# Shaping a nanobody against a Paracoccus DUF2849 protein

The target is a DUF2849 domain-containing protein from Paracoccus: MQNVFLPTPSRPGVVQAEDIVNGRRVWMTDDGWSSNPAMAVLHEDEAIAELALLRAMGQPDRIAAAQLVEARRGTNGPEPLTGRDMTPA

The starting binder is a nanobody of 121 residues: QVQLVESGGGLVQPGGSLRLSCAASGIDTRGAIMGWYRQAPGKQRELVARSFIFGALSYADSVKGRFTISRDNDKSTVYLQMNSLKPEDTAVYYCNIEWPPPGSPGVEESWGQGTQVTVSS

A model of the two together, with the target as the first chain:
Amino acid sequence: MQNVFLPTPSRPGVVQAEDIVNGRRVWMTDDGWSSNPAMAVLHEDEAIAELALLRAMGQPDRIAAAQLVEARRGTNGPEPLTGRDMTPA
Amino acid sequence: QVQLVESGGGLVQPGGSLRLSCAASGIDTRGAIMGWYRQAPGKQRELVARSFIFGALSYADSVKGRFTISRDNDKSTVYLQMNSLKPEDTAVYYCNIEWPPPGSPGVEESWGQGTQVTVSS
């Protein structure tokens, strides 16, 4: 990842990763990881978000491919912005 | 027992330059956000510049184009090059470091004692 996205109040984000056991997408919550992105912590602070990403990268026995992705606050919780061409890099 | 030692402050004329240094001990700065804050008398402490872990930099609008943050993780040191100094830059400048402690949730931080920068009017 050459450009790390850092969330701000105008462009919030979540920590996304892959579950190491089943390969499914998961999102970082207050207490761990959830397959429901609505449970994710929505980050609006660059520093707190970057430290959360670093903490995720320190969990290789739980998840892989951690990254910060842009998200918006939806009606039922955070909604990661699924990209048209944001995924392969 | 993270310790931060700041240096490089002083008295300078408007238009002059100073370079602040902050040496950290007791921590691997490769896993830390390092930054500079300042506080003028009667004002709240404000962010001046940050050097993020994965290479991003940020600056307060009031210093963009004049100040440059850099770091040398091999020396555990963060720098602030301050050019084109103005009287409104007069403040105590503080070094800050933030990191996630191993094996614990949360964020820890440490502050330096501050170094005075005075730009004479």

The site is a helical stretch of the target, from Glu46 to Met57, together with N-terminal loop residues including Val4 and Leu6. Numbering is sequential along each chain and follows no antibody scheme. All structures and binding outcomes here are computed, not measured.

In the starting model, the binder's CDR2 loop spans both parts of the site. Its Phe52 rests on target Leu6, Glu46, Ala47 and Glu50, and its Phe54 on target Val4, Glu50, Leu53 and Met57. Binder Ile53 and Phe54 each make a backbone hydrogen bond to target Glu50. Binder Ile33 in CDR1, with Pro100 and Val107 in CDR3, gathers around target Leu51.

Each round mutates the best design so far, called the current lead.

## Round 1: F52W+G106E

What is your best estimate: does F52W+G106E strengthen, weaken or preserve binding? It weakens it greatly, by this prediction.

Binder Phe52 lies between target Leu6 and the helix, while binder Gly106 only grazes target Arg55. With both mutated, the nanobody cannot be placed reliably. Glutamate could in principle pair with that arginine, and tryptophan may be too large, but their effects cannot be separated here.

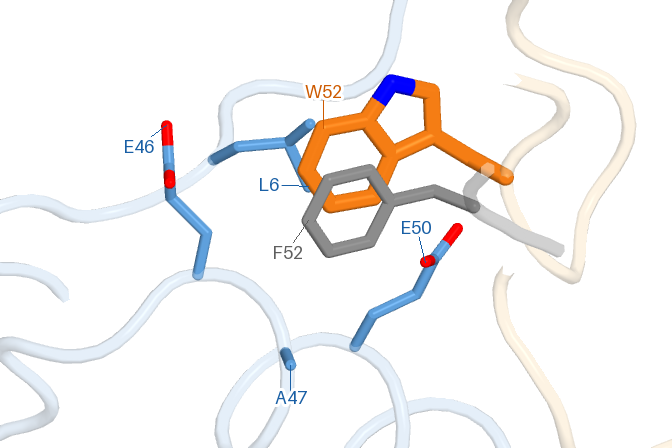
F52W with target Leu6, Glu46, Ala47 and Glu50; close-ups show the old side chain in gray, the new one in orange and target residues in blue. Throughout, dashed lines are the polar contacts of just the one model drawn; some don't hold up in repeat predictions, and the text doesn't count them.

## Round 2: F54I

Would the nanobody bind better or worse after F54I? Far worse, the prediction says.

Binder Phe54 bridges target Val4 in the loop and Glu50, Leu53 and Met57 on the helix. With isoleucine, no dependable arrangement emerges. A shorter, branched side chain probably cannot cover the same patch, although it is also hydrophobic.

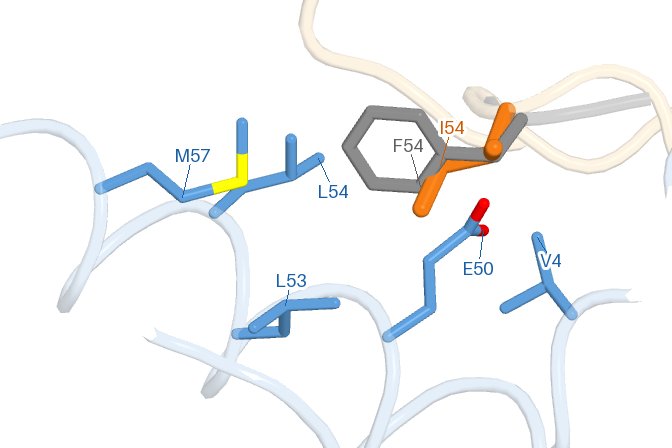
F54I with target Val4, Glu50, Leu53, Leu54 and Met57.

## Round 3: W99F

In predicted binding, is W99F an improvement or a regression over the current lead? An improvement, and it is carried forward.

Either ring at this CDR3 position only brushes target Leu51, so direct contact does not explain the gain. Elsewhere, binder Arg50 gains a salt bridge with target Glu46 and binder Val107 meets target Ile48, while binder Pro100 leaves target Leu54. The smaller residue may let the loop settle differently.

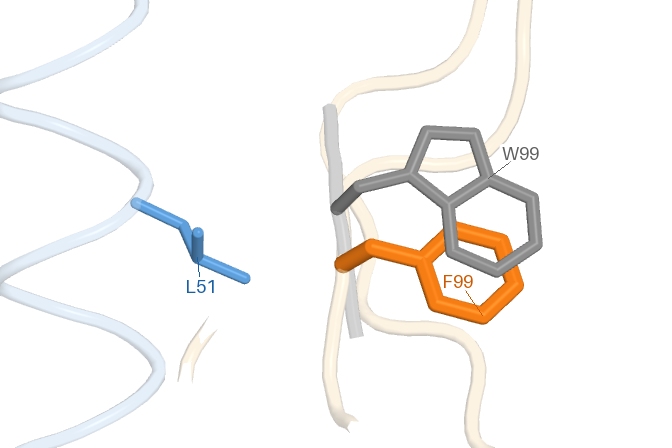
W99F beside target Leu51.

## Round 4: F54L

Is F54L a neutral change as far as binding goes? No, it is predicted to be very detrimental.

Binder Phe54 again gives up its place among target Val4, Glu50, Leu53 and Met57, and the modelled complex becomes uncertain. Leucine branches farther from the backbone than isoleucine yet also fails, suggesting that the ring's reach and flat face matter.

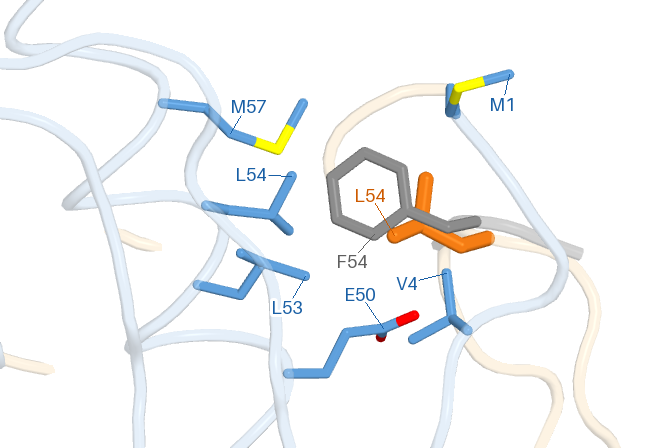
F54L with target Met1, Val4, Glu50, Leu53, Leu54 and Met57.

## Round 5: I53F+F54L

Would you estimate that I53F+F54L strengthens, weakens or preserves binding? Weakens, by this estimate.

In the current lead, both binder residues lie against target Glu50 and make backbone hydrogen bonds to it. The pair effectively moves the ring one position earlier, and no trustworthy placement results. The setback is milder than with F54L alone, but the neighboring ring does not appear to replace binder Phe54.

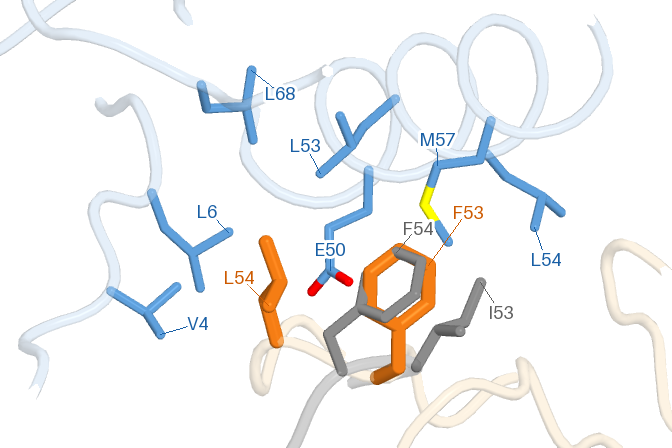
I53F+F54L with target residues including Val4, Leu6, Glu50, Leu53 and Met57.

## Round 6: P100L

Should binding be better or worse after P100L? Better, as computed, so P100L joins W99F in the current lead.

Binder Pro100 rests on target Leu51, whereas leucine reaches both Leu51 and Arg55. Binder Ser104 also gains a backbone hydrogen bond to target Arg55 and binder Ile53 meets target Leu51, though binder Val107 loses target Ile48. Leucine's longer reach and freer backbone may both help CDR3 follow the helix.

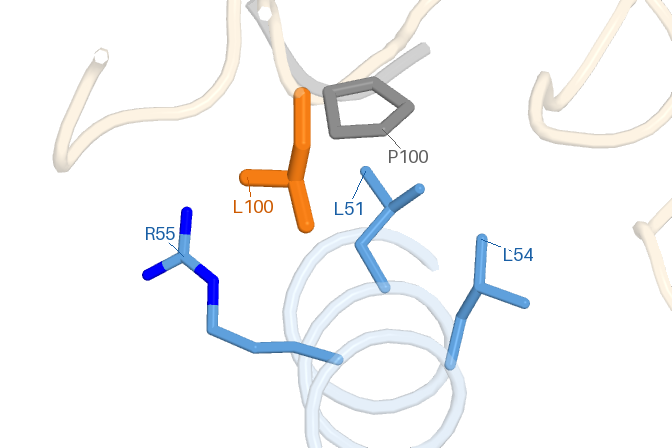
P100L with target Leu51, Leu54 and Arg55.

## Round 7: F52N+P105H

Is F52N+P105H an improvement or a regression in binding? A large regression, according to the model.

Binder Phe52 covers target Leu6, Glu46, Ala47 and Glu50, while binder Pro105 merely skims target Arg55. The mutant finds no convincing position on the target. Trading a well-packed ring for a small polar amide is the likelier cause, though neither mutation is tested alone.

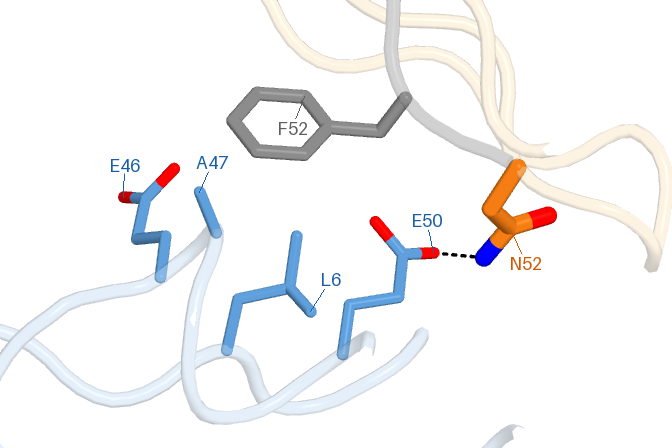
F52N with target Leu6, Glu46, Ala47 and Glu50.

## Round 8: I53H+L100D

Is I53H+L100D neutral for binding? No, it is expected to be strongly detrimental.

Binder Ile53 sits against target Glu50 and Leu51, and binder Leu100 against target Leu51 and Arg55. The mutant's contacts are too uncertain to read. Aspartate might seem a partner for the arginine, but both mutations put polar groups beside target Leu51, which plausibly prefers hydrocarbon.

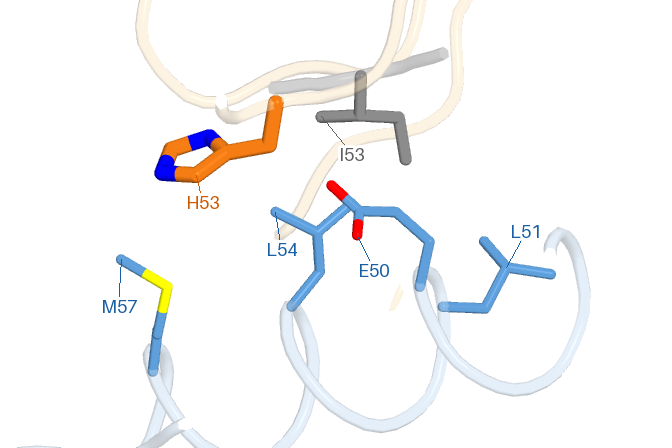
I53H with target Glu50, Leu51, Leu54 and Met57.

## Round 9: F52W

Can you estimate whether F52W alone strengthens, weakens or preserves binding? It weakens it sharply, by this estimate.

Binder Trp52 touches the same target residues as phenylalanine: Leu6, Glu46, Ala47 and Glu50. The contacts therefore do not explain the loss. Perhaps the larger ring fits only with strain, since having the same neighbors does not guarantee an equally good fit.

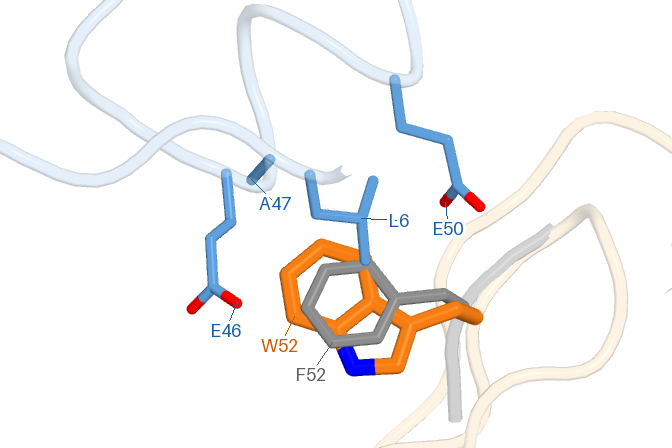
F52W with target Leu6, Glu46, Ala47 and Glu50.

## Round 10: I53Y

Would the nanobody bind better or worse with I53Y? Much worse, going by the prediction.

Binder Ile53 contacts target Glu50 and Leu51 and makes a backbone hydrogen bond to the former. Tyrosine leaves the docking unresolved. Its bulky ring may disturb the close approach of CDR2 that this bond requires.

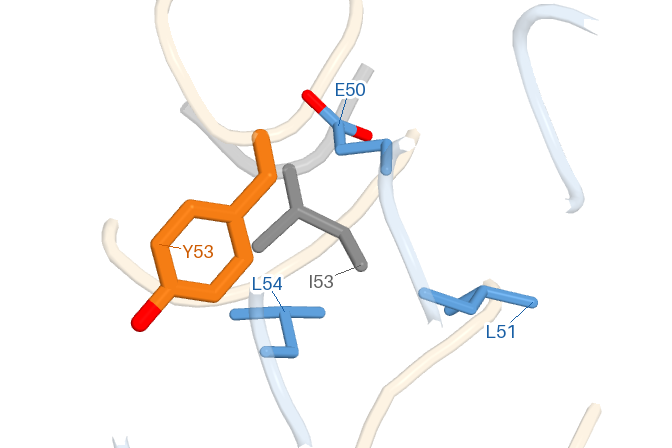
I53Y with target Glu50, Leu51 and Leu54.

## Round 11: I33Y

Against the current lead, is I33Y an improvement or a regression? A large regression in predicted binding.

Binder Ile33 nestles against target Ala47 and Leu51, and with tyrosine there is no reliable model of the complex. Alanine's tiny side chain lets a partner come close to the helix, so there may be little room for a long, rigid ring.

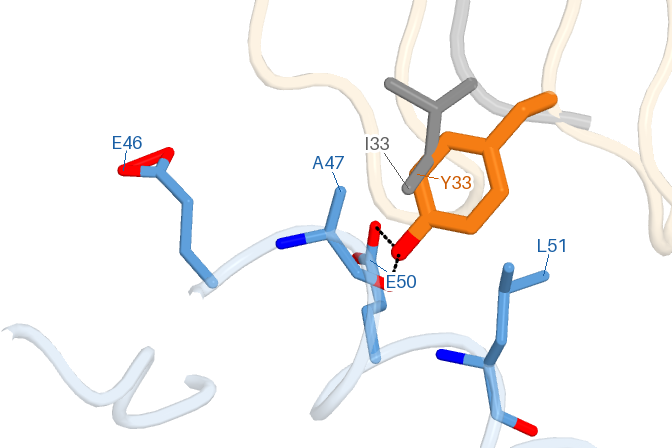
I33Y with target Glu46, Ala47, Glu50 and Leu51.

## Round 12: F99T

Is F99T a neutral change for binding? Yes, about neutral as computed, and the current lead keeps Phe99.

Threonine, like phenylalanine, hardly reaches target Leu51. Binder Pro101 gains a backbone hydrogen bond to target Arg55, while binder Phe54 loses contact with target Leu53. Position 99 seems not to need a ring, so the benefit of W99F may have come from removing tryptophan's bulk.

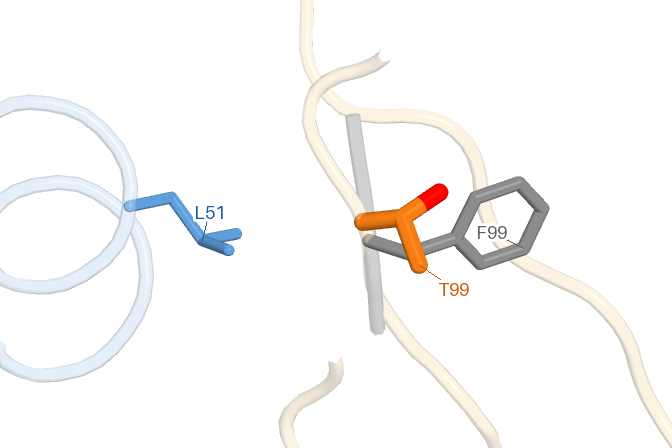
F99T beside target Leu51.

## Round 13: I33L+R50F

Do you expect I33L+R50F to strengthen, weaken or preserve binding? It weakens it greatly, by this estimate.

Binder Ile33 lies on target Ala47 and Leu51, while binder Arg50 by now only grazes target Glu46 and Ala47. The mutant cannot be positioned with any certainty. Altered branching at position 33 could be responsible, as could losing a positive charge near the target's glutamate.

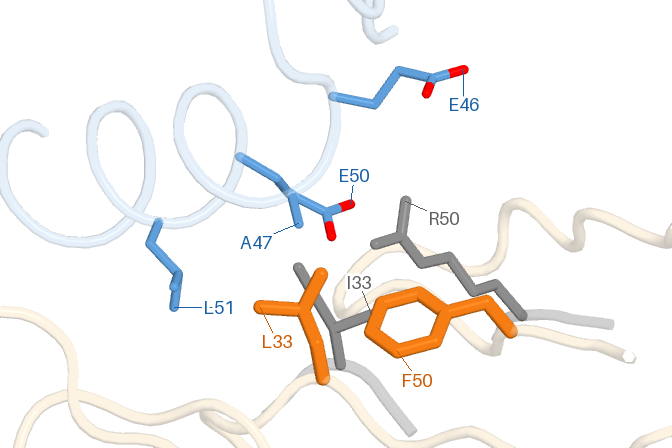
I33L+R50F with target Glu46, Ala47, Glu50 and Leu51.

## Round 14: I33M

Would binding be better or worse after I33M? Far worse, in the model.

Methionine keeps binder position 33 hydrophobic, yet the packing on target Ala47 and Leu51 gives way to an uncertain complex. Together with the tyrosine and leucine variants, this suggests that the spot suits isoleucine's compact, branched shape.

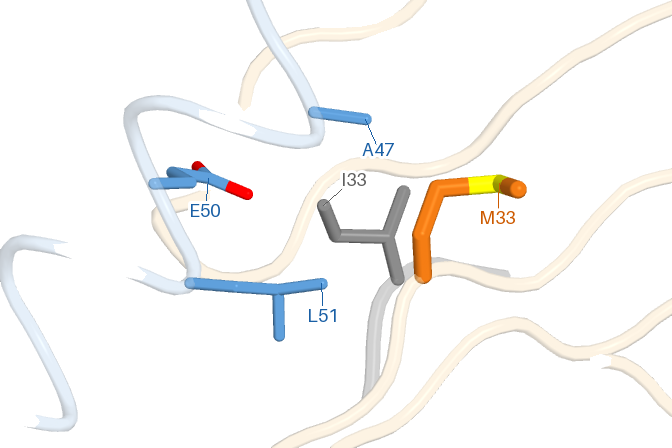
I33M with target Ala47, Glu50 and Leu51.

## Round 15: F52H+A56F

In terms of binding, is F52H+A56F an improvement or a regression? A large predicted regression.

Binder Phe52 packs between target Leu6 and the helix, and binder Ala56 just brushes that same leucine. No credible placement survives the pair. Histidine may be too polar for the first position, or phenylalanine too large for the second, and this round cannot tell which.

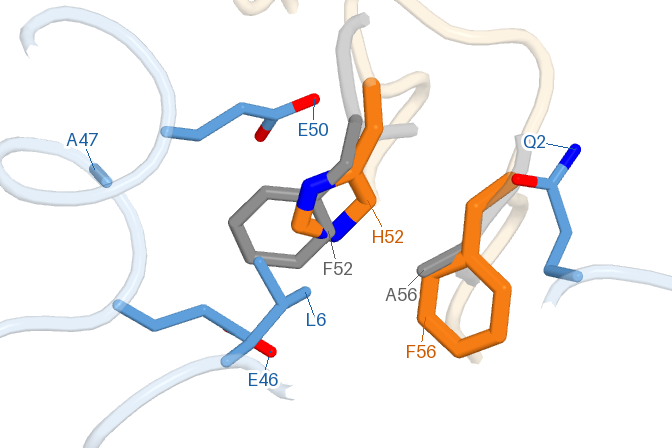
F52H+A56F with target Gln2, Leu6, Glu46, Ala47 and Glu50.

## Round 16: G31L+E98M

Is G31L+E98M neutral as far as binding goes? No, it is predicted to be highly beneficial, and both mutations enter the current lead.

Binder Gly31 in CDR1 scarcely reaches target Leu51 and Leu54, whereas leucine settles onto Leu54. Binder Glu98 in CDR3 only skims target Ala47 and Leu51, whereas methionine packs against both. Binder Leu100 adds target Leu54, and binder Gly106 gains a backbone hydrogen bond to target Arg55, although binder Ile53 loses target Leu51.

Filling the space beside a glycine and removing a charge from a hydrophobic face are both plausible gains. The credit belongs to the pair, since neither mutation is tested alone.

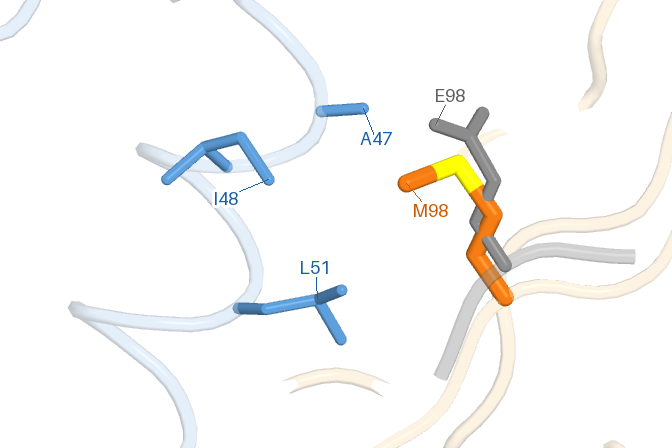
E98M with target Ala47, Ile48 and Leu51.

## Round 17: I33Y+F52L

What is your estimate for I33Y+F52L: is binding strengthened, weakened or preserved? Weakened, by this prediction.

Binder Tyr33 keeps target Ala47 but loses Leu51. Binder Leu52 keeps the helix contacts but loses target Leu6, and binder Phe54 loses target Val4. Binder Arg50 gains salt bridges with target Asp45 and Glu46, and binder Ile53 regains target Leu51, but these apparently do not repay the lost packing.

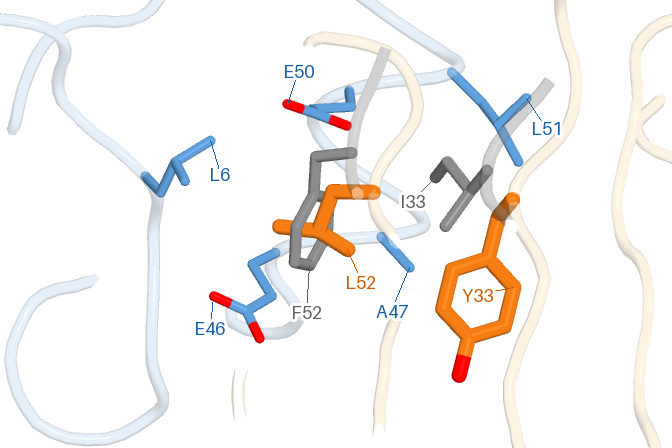
I33Y+F52L with target Leu6, Glu46, Ala47, Glu50 and Leu51.

## Round 18: T29V

Would the nanobody bind better or worse after T29V? Neither, it is expected to be similar, and the current lead keeps Thr29.

Neither threonine nor valine at this CDR1 position makes lasting contact with the target. Exchanging a hydroxyl for a methyl group there probably leaves the interface much as it is.

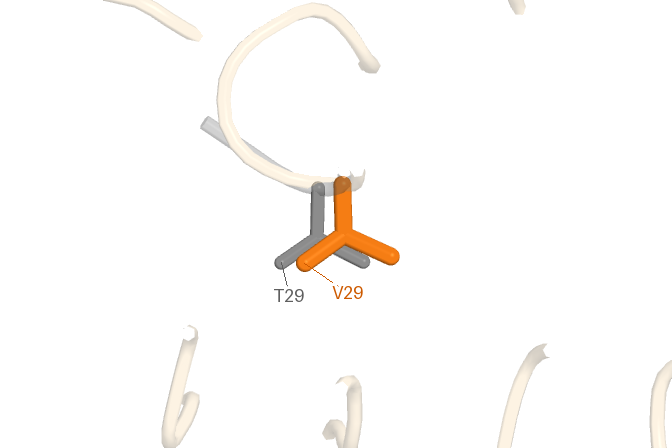
T29V, with no target residue close enough to be drawn.

## The design with G31L+E98M+W99F+P100L

The best design overall carries G31L+E98M+W99F+P100L: QVQLVESGGGLVQPGGSLRLSCAASGIDTRLAIMGWYRQAPGKQRELVARSFIFGALSYADSVKGRFTISRDNDKSTVYLQMNSLKPEDTAVYYCNIMFLPPGSPGVEESWGQGTQVTVSS

It is predicted to bind far better than the starting nanobody, and its interface is modelled with confidence.

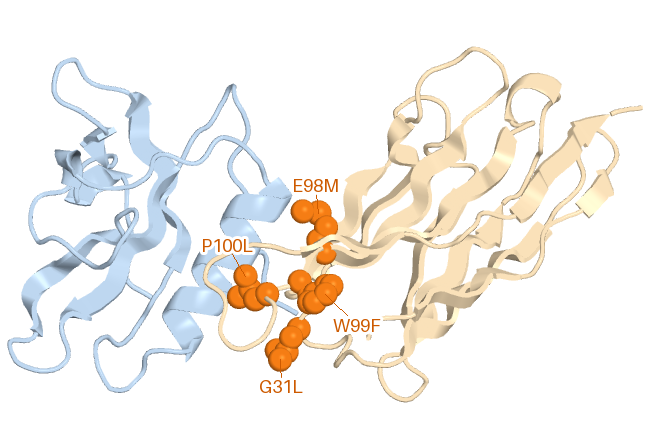
The whole final complex, with the target in pale blue, the binder in pale orange and side chains that differ from the start as orange spheres.

## What this target wants from a binder

The predictions favor keeping the CDR2 core intact. Binder Phe52 and Phe54 link the target's helix to its N-terminal loop, and binder Ile53 and Phe54 make backbone hydrogen bonds to target Glu50. They also favor compact isoleucine at binder position 33, against target Ala47 and Leu51. Every variant that alters one of these four positions fares worse, though many carry a second mutation.

Around that core, the predictions favor nonaromatic hydrophobic side chains along the helix. Binder Leu31 and Met98, introduced together, cover target Leu54, Ala47 and Leu51. Binder Leu100 reaches target Leu51, Leu54 and Arg55, and binder Val107 lies on target Ile48 and Leu51. Binder Pro105 and Gly106 add backbone hydrogen bonds to target Arg55. Binder position 99 does well with phenylalanine or threonine, both smaller than the original tryptophan, and position 29 accepts threonine or valine.

The predictions argue against resizing the two CDR2 phenylalanines, putting rings at binder positions 33 or 53, or trading hydrophobic packing for salt bridges. Less certainly, they discourage polar groups pressed against target Leu51. They favor preserving the shapes that already fit and extending hydrophobic contact where the binder only just reaches the helix.